The target is a type II toxin-antitoxin system RelE/ParE family toxin from Oceanospirillaceae.

Target sequence: MTFALTISPAANNDLSDIYRYSAQQWGQRKARDYLDAIKDTFWRLVEQPHSGVLRPELLDSLLTDTRSLLVESHVIYYQIRANSVQIIRVLHARQDPGRHF

Starting minibinder sequence: MDMTLEEEIRRARKKLKKLREFLDSDDDEDDFEREFQAFMHSIQIESTLRYLMRRLKEDDDDDDDDELRKELKELIKEFTKYDREIERRLAQ

None of these binders was made or tested; all structures and binding effects are computed predictions.

## Round 1: I43L

What does I43L, in the binder's second helix, do? The modelled interface improves, and this design becomes the current lead. Isoleucine rests against target Ile7 and Lys39; leucine keeps both and also reaches Phe42 and Trp43. Moving the branch point away from the backbone probably suits this largely nonpolar patch. Elsewhere, binder Tyr51 meets target Phe3, binder Arg55 meets target Thr2, and binder Glu87 gains a salt bridge to target Arg32.

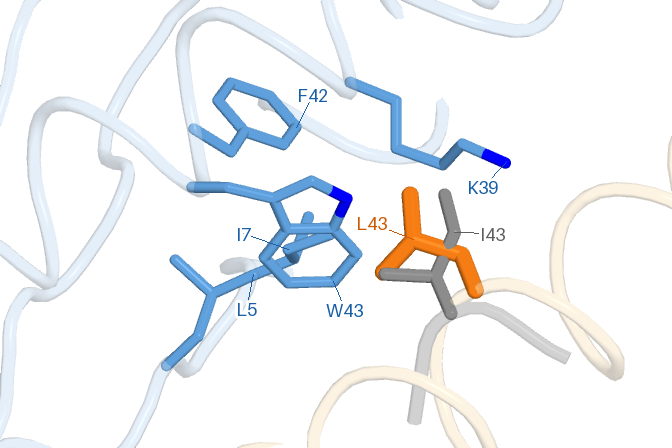
I43L, with the old side chain gray, the new one orange, and target residues including Ile7, Lys39, Phe42 and Trp43 blue. These views use one predicted model apiece and draw its polar contacts as dashes; a bond that most other predictions lack is treated as absent in the text.

## Round 2: D30E, F32N, E35K

How do D30E, F32N and E35K fare around the start of the second helix? Predicted binding is essentially unchanged, so the lead stays. Binder residue 30 loses a faint contact with target Arg20. Asn32 also leaves that arginine, but stays against target Tyr19 and hydrogen-bonds to Gln28. Binder Lys35 keeps target Tyr19 and adds Gln28. The gains and losses may cancel.

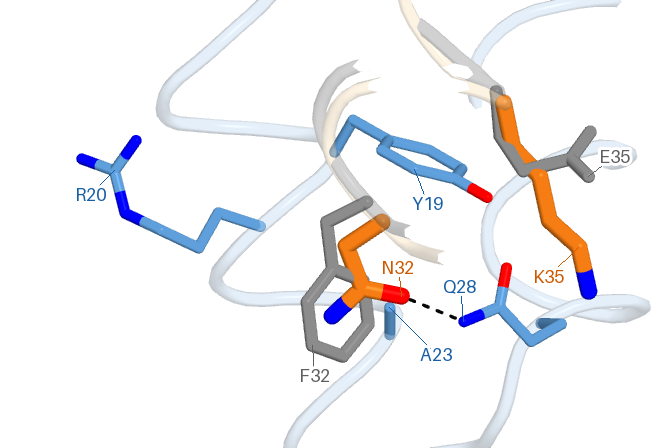
F32N and E35K with target Tyr19, Arg20, Ala23 and Gln28.

## Round 3: E58R

Does the charge reversal E58R, late in the second helix, matter? It is predicted to be harmless, though it is not adopted. The glutamate hydrogen-bonds to target Thr2, while arginine finds no lasting partner. That bond seems to contribute little, as is common when water can substitute.

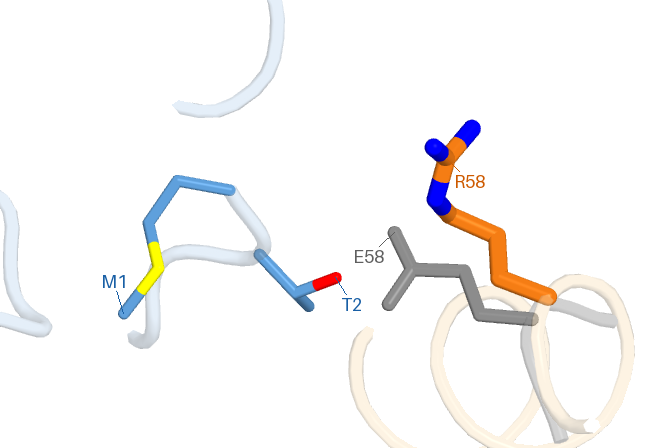
E58R with target Met1 and Thr2.

## Round 4: D31E, F32L

What follows from D31E and F32L, early in the second helix? The pair scores above the current lead and is carried forward. Binder residue 31 only grazes target Gln28 in either form. At position 32, phenylalanine lies against target Tyr19 and Arg20, whereas leucine sits among Tyr19, Ala23 and Gln28. A compact nonpolar side chain may fit here better than a ring or polar asparagine, although neither mutation is tried alone.

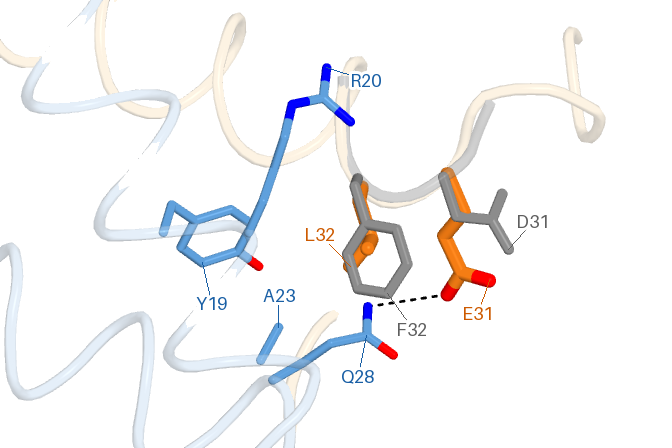
F32L and D31E with target Tyr19, Arg20, Ala23 and Gln28.

## Round 5: F36E, E46R, E87F

What happens when F36E and E46R in the second helix join E87F in the third? Predicted binding is greatly reduced, and the set is dropped. The binder can no longer be placed reliably, so only the old contacts offer clues.

Binder Phe36 covers target Leu15, Ser16, Tyr19 and Leu35, a mostly oily surface ill suited to glutamate. Binder Glu46 pairs with target Lys39, which arginine could repel, and hydrogen-bonds to Trp43. E87F removes a salt bridge to target Arg29. Any of these could contribute.

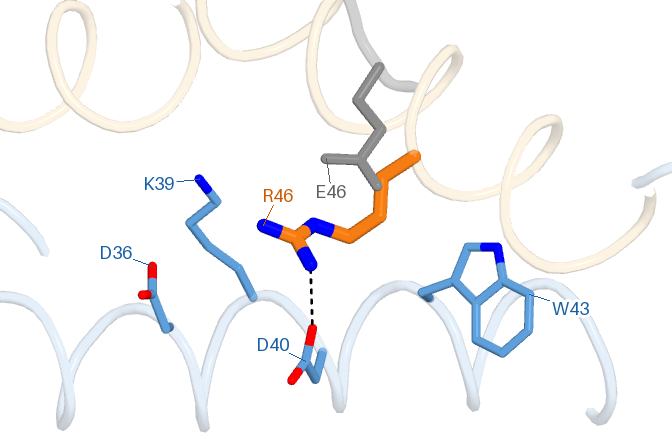
E46R with target Asp36, Lys39, Asp40 and Trp43.

## Round 6: L43K, R54H, L90A

How does the design respond to L43K, R54H and L90A? It is far less likely to bind, by the model, and the lead is retained. No dependable bound arrangement emerges. Lysine may be costly because it puts a charge where binder Leu43 nestles against target Ile7, Phe42, Trp43 and the positive Lys39. However, the set also replaces binder Arg54, which touches target Met1 and Thr2, and shortens loop residue Leu90, which leans on target Gln28 and Arg32.

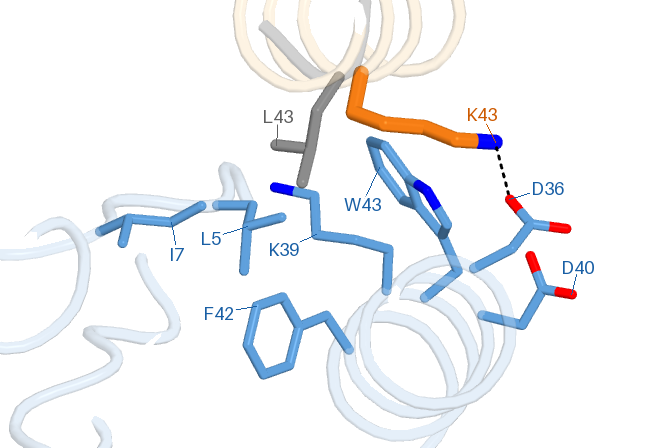
L43K with target Ile7, Lys39, Phe42 and Trp43.

## Round 7: M40L, Y51S

What is the effect of M40L and Y51S, both in the second helix? The modelled interface deteriorates sharply, so neither is kept. Binder residue 40 makes only glancing contact either way. Binder Tyr51, however, spans target Thr2, Phe3 and Ala4, while serine hardly reaches Thr2. Binder Arg55 and Glu58 also let go of that threonine. Losing the broad ring is the likelier cause, though the pairing leaves this unproven.

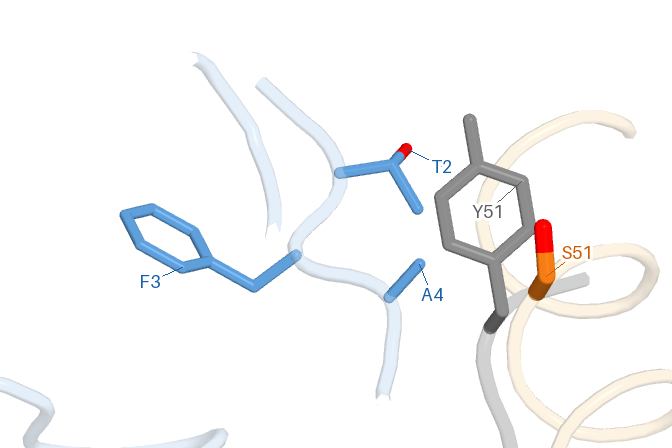
Y51S with target Thr2, Phe3 and Ala4.

## Round 8: F39W, E87D, L90I

What comes of F39W in the second helix, with E87D and L90I near the binder's tail? Predicted binding is improved, and all three enter the current lead. Tryptophan keeps phenylalanine's contacts with target Arg32, Leu35 and Lys39, extends to Leu15, and hydrogen-bonds to Asp36. Its larger ring system, with an NH donor, plausibly suits a nonpolar patch edged by an acid.

The shorter binder Asp87 retains the salt bridge to target Arg29, adds a backbone hydrogen bond with it, and no longer crowds the target's negative Asp36. Binder residue 90 keeps target Gln28 and trades Arg32 for Arg29. Meanwhile, binder Glu33 switches from target Arg20 to Ser16, binder Leu32 gains target Arg20, and binder Leu43 loses target Trp43. No single mutation can take the credit.

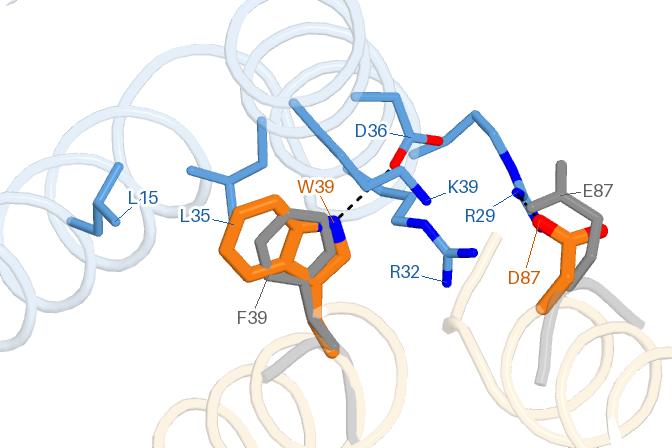
F39W and E87D with target Leu15, Arg29, Arg32, Leu35, Asp36 and Lys39.

## Round 9: I86F

Where does I86F, in the third helix, rank? It scores below the current lead and is set aside. Isoleucine merely brushes target Arg32, while phenylalanine lies against it. Aromatic rings often pair well with arginine, so the contacts do not explain the decline.

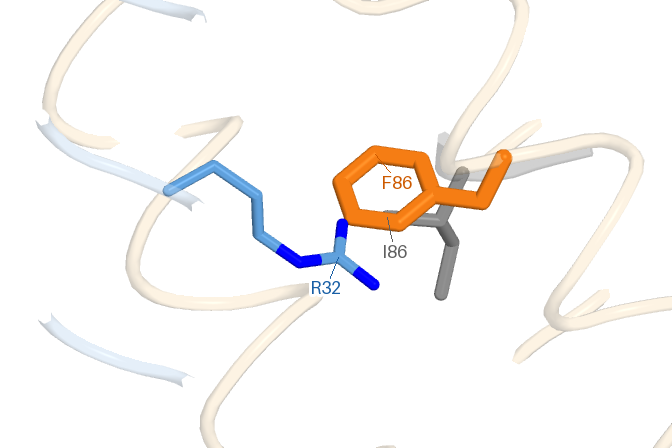
I86F with target Arg32.

## Round 10: A91Y

What about A91Y, in the binder's tail loop? It is predicted to be harmful, and alanine stays. Tyrosine turns a marginal contact with target Arg29 into a fuller one, but binder Asp87 loses its backbone hydrogen bond to that arginine and binder Ile90 loses touch with it. The ring may disturb its neighbors, at a cost that a new salt bridge from Asp87 to target Arg32 does not repay.

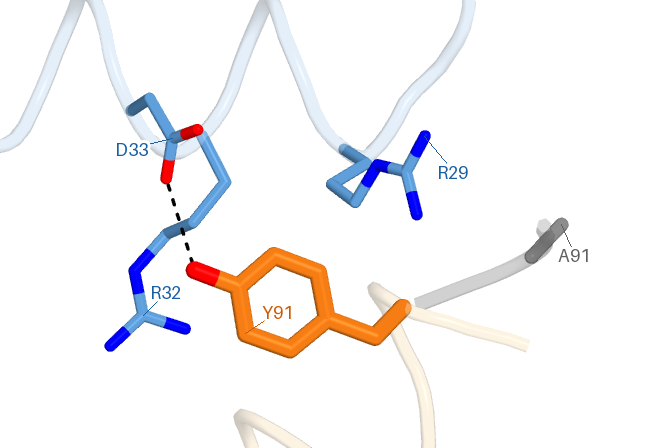
A91Y with target Arg29, Arg32 and Asp33, the old binder overlaid on the new pose.

## Round 11: I86F, A91D

How does I86F behave alongside A91D? Predicted binding is reduced, and the pair is discarded. Binder Phe86 again lies against target Arg32, and binder Asp91 forms a salt bridge to target Arg29 that alanine cannot make. Binder Asp87, however, now sits near the like-charged target Asp36. Given round 9, phenylalanine is the stronger suspect.

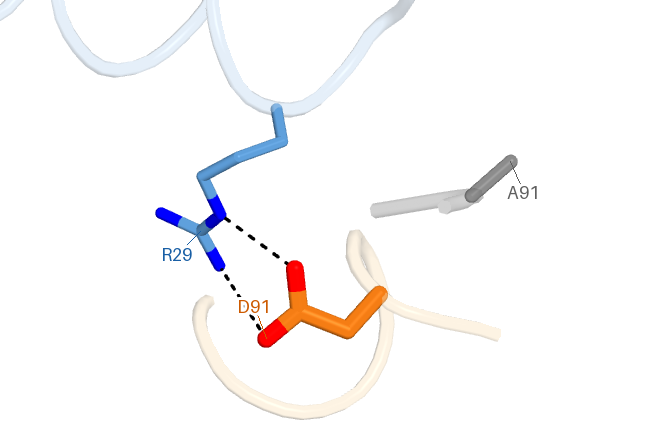
A91D with target Arg29, the old binder overlaid on the new pose.

## Round 12: S47N

Does S47N, midway along the second helix, make a difference? It scores about level with the current lead, which stands. Like serine, asparagine touches target Leu5 and Trp43, and it adds a hydrogen bond to the Leu5 backbone. Binder Leu43 also regains target Trp43. The new bond may only repay the cost of taking the amide out of water.

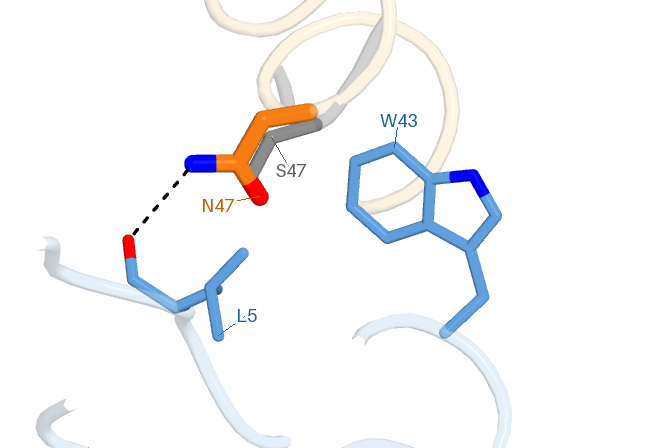
S47N with target Leu5 and Trp43.

## Round 13: I86Y, D87E

What do the neighboring mutations I86Y and D87E produce? The modelled interface deteriorates, leaving the lead in place. Binder Tyr86 makes fuller contact with target Arg32 than isoleucine does. The longer binder Glu87 abandons target Arg29 for a salt bridge with Arg32 and approaches the negative Asp36. Repulsion may contribute, but so may the ring, since every design with an aromatic residue at position 86 has scored lower.

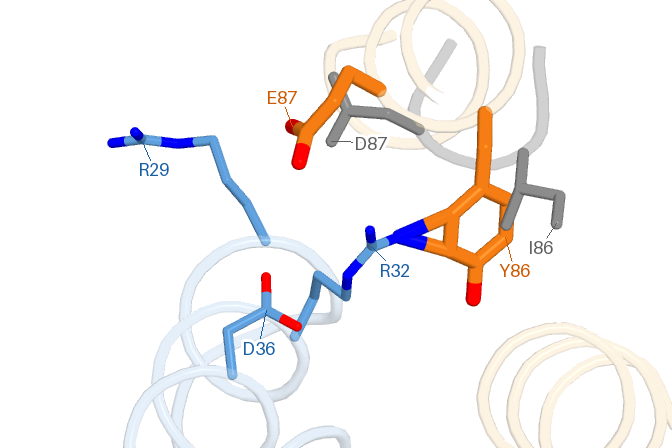
D87E and I86Y with target Arg29, Arg32 and Asp36.

## Round 14: S47N, A91D

What if S47N and A91D are combined? Predicted binding is about the same, and neither is adopted. Binder Asn47 again adds its hydrogen bond to the backbone of target Leu5, and binder Asp91 its salt bridge to target Arg29. Since S47N alone is neutral, A91D appears neutral too, which supports I86F as the liability in round 11.

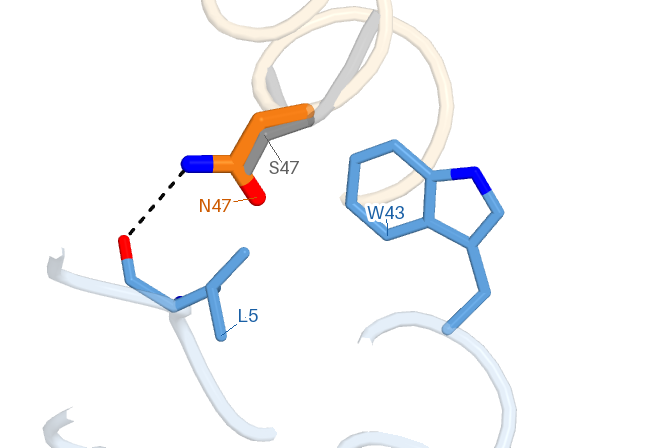
S47N with target Leu5 and Trp43.

## Round 15: M1N, E58R, R89Y

How do the scattered mutations M1N, E58R and R89Y turn out? The design is less likely to bind, by the model, and is not kept. Binder residue 1 goes from no stable contact to skimming target Asn83, and residue 89 has no steady partner in either form. E58R removes the hydrogen bond to target Thr2, a loss tolerated in round 3. These contacts leave the result unexplained.

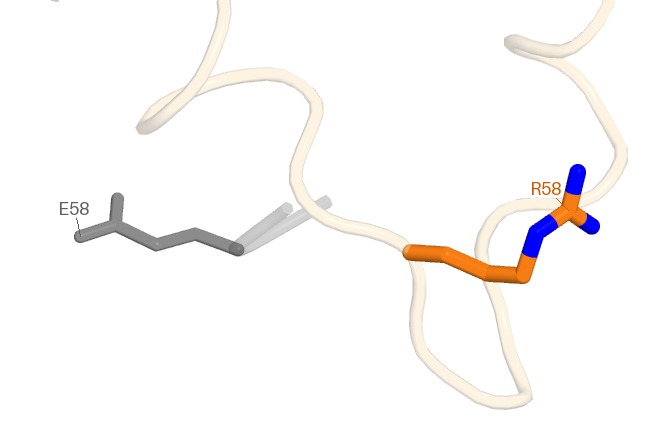
E58R, with the old binder overlaid on the new pose and no target residue near enough to draw.

## Round 16: D2E, R54S

What changes with D2E in the opening loop and R54S in the second helix? Together they are predicted to be harmless, and the lead stays as it is. Binder residue 2 never settles on the target. Serine at position 54 gives up arginine's salt bridge to target Glu47, but remains against Thr2 and hydrogen-bonds to it. The bridge seems dispensable, or the new bond compensates.

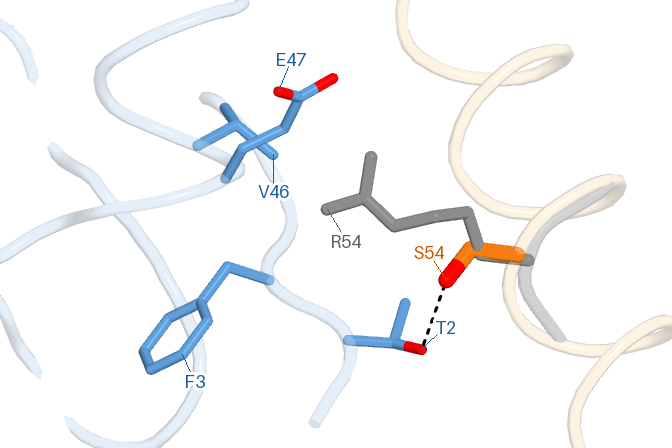
R54S with target Thr2, Phe3, Val46 and Glu47.

## Round 17: L43K, E58F, A91L

What results from L43K, E58F and A91L? The combination scores far below the current lead and is rejected. Binder Lys43 still touches target Lys39, adding a backbone hydrogen bond, but loses Ile7 and Phe42 and sits near the positive Arg32. Binder Glu46 also loses its hold on target Lys39 and Trp43.

Binder Phe58 drops the bond to target Thr2, while binder Leu91 presses more closely on target Arg29. L43K is the likeliest cause, since both designs containing it fall steeply, though it is never tried alone.

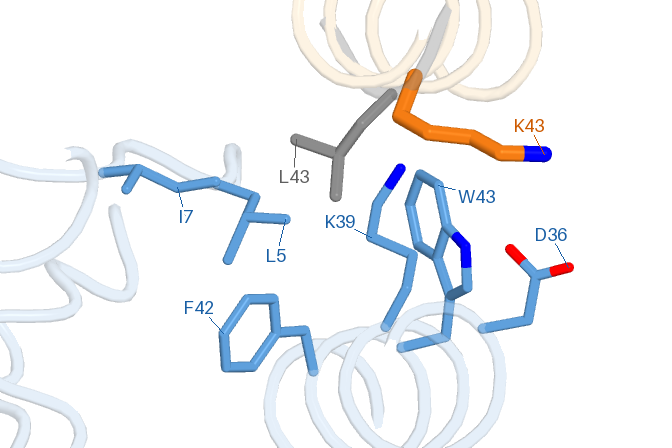
L43K with target Ile7, Lys39, Phe42 and Trp43.

## The resulting design

The best design overall comes from round 8. It carries D31E, F32L, F39W, I43L, E87D and L90I, and scores far above the starting binder, with a confidently predicted interface.

Final sequence: MDMTLEEEIRRARKKLKKLREFLDSDDDEDELEREFQAWMHSLQIESTLRYLMRRLKEDDDDDDDDELRKELKELIKEFTKYDREIDRRIAQ

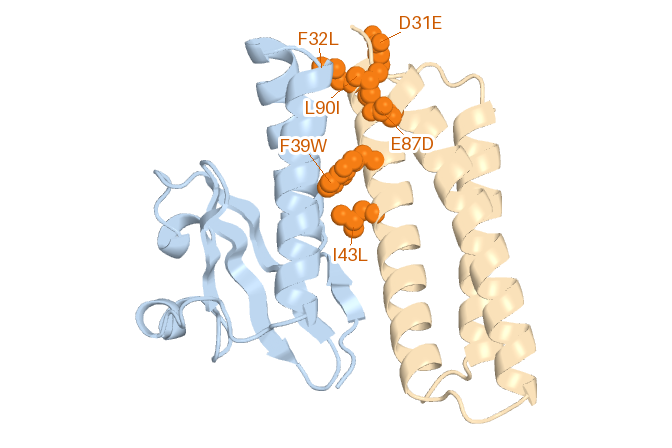
The whole final complex, with the target pale blue, the binder pale orange, and side chains that differ from the start as orange spheres.

## What this target wants

The predictions favor a stripe of nonpolar and aromatic side chains along the binder's second helix. Leu32 sits by target Tyr19 and Ala23, and Phe36 covers target Leu15, Tyr19 and Leu35. Trp39 adds a hydrogen bond to target Asp36, Leu43 fits against target Ile7 and Phe42, and Tyr51 spans target Thr2 to Ala4. Of these, only Leu43 is supported by a single mutation; the rest are inferred from combinations.

Around that stripe, they favor acids facing positive residues: binder Glu46 at target Lys39, and a short Asp87 that reaches target Arg29 while avoiding target Asp36. Binder positions 47, 54 and 58 tolerate the polar replacements Asn, Ser and Arg, respectively, without predicted gain.

They disfavor aromatic rings at binder positions 86 and 91, and designs that put a charge at 36 or 43, reverse the charge at 46, or shrink Tyr51. Well-fitted nonpolar contact appears to matter more here than an extra hydrogen bond or salt bridge at the rim.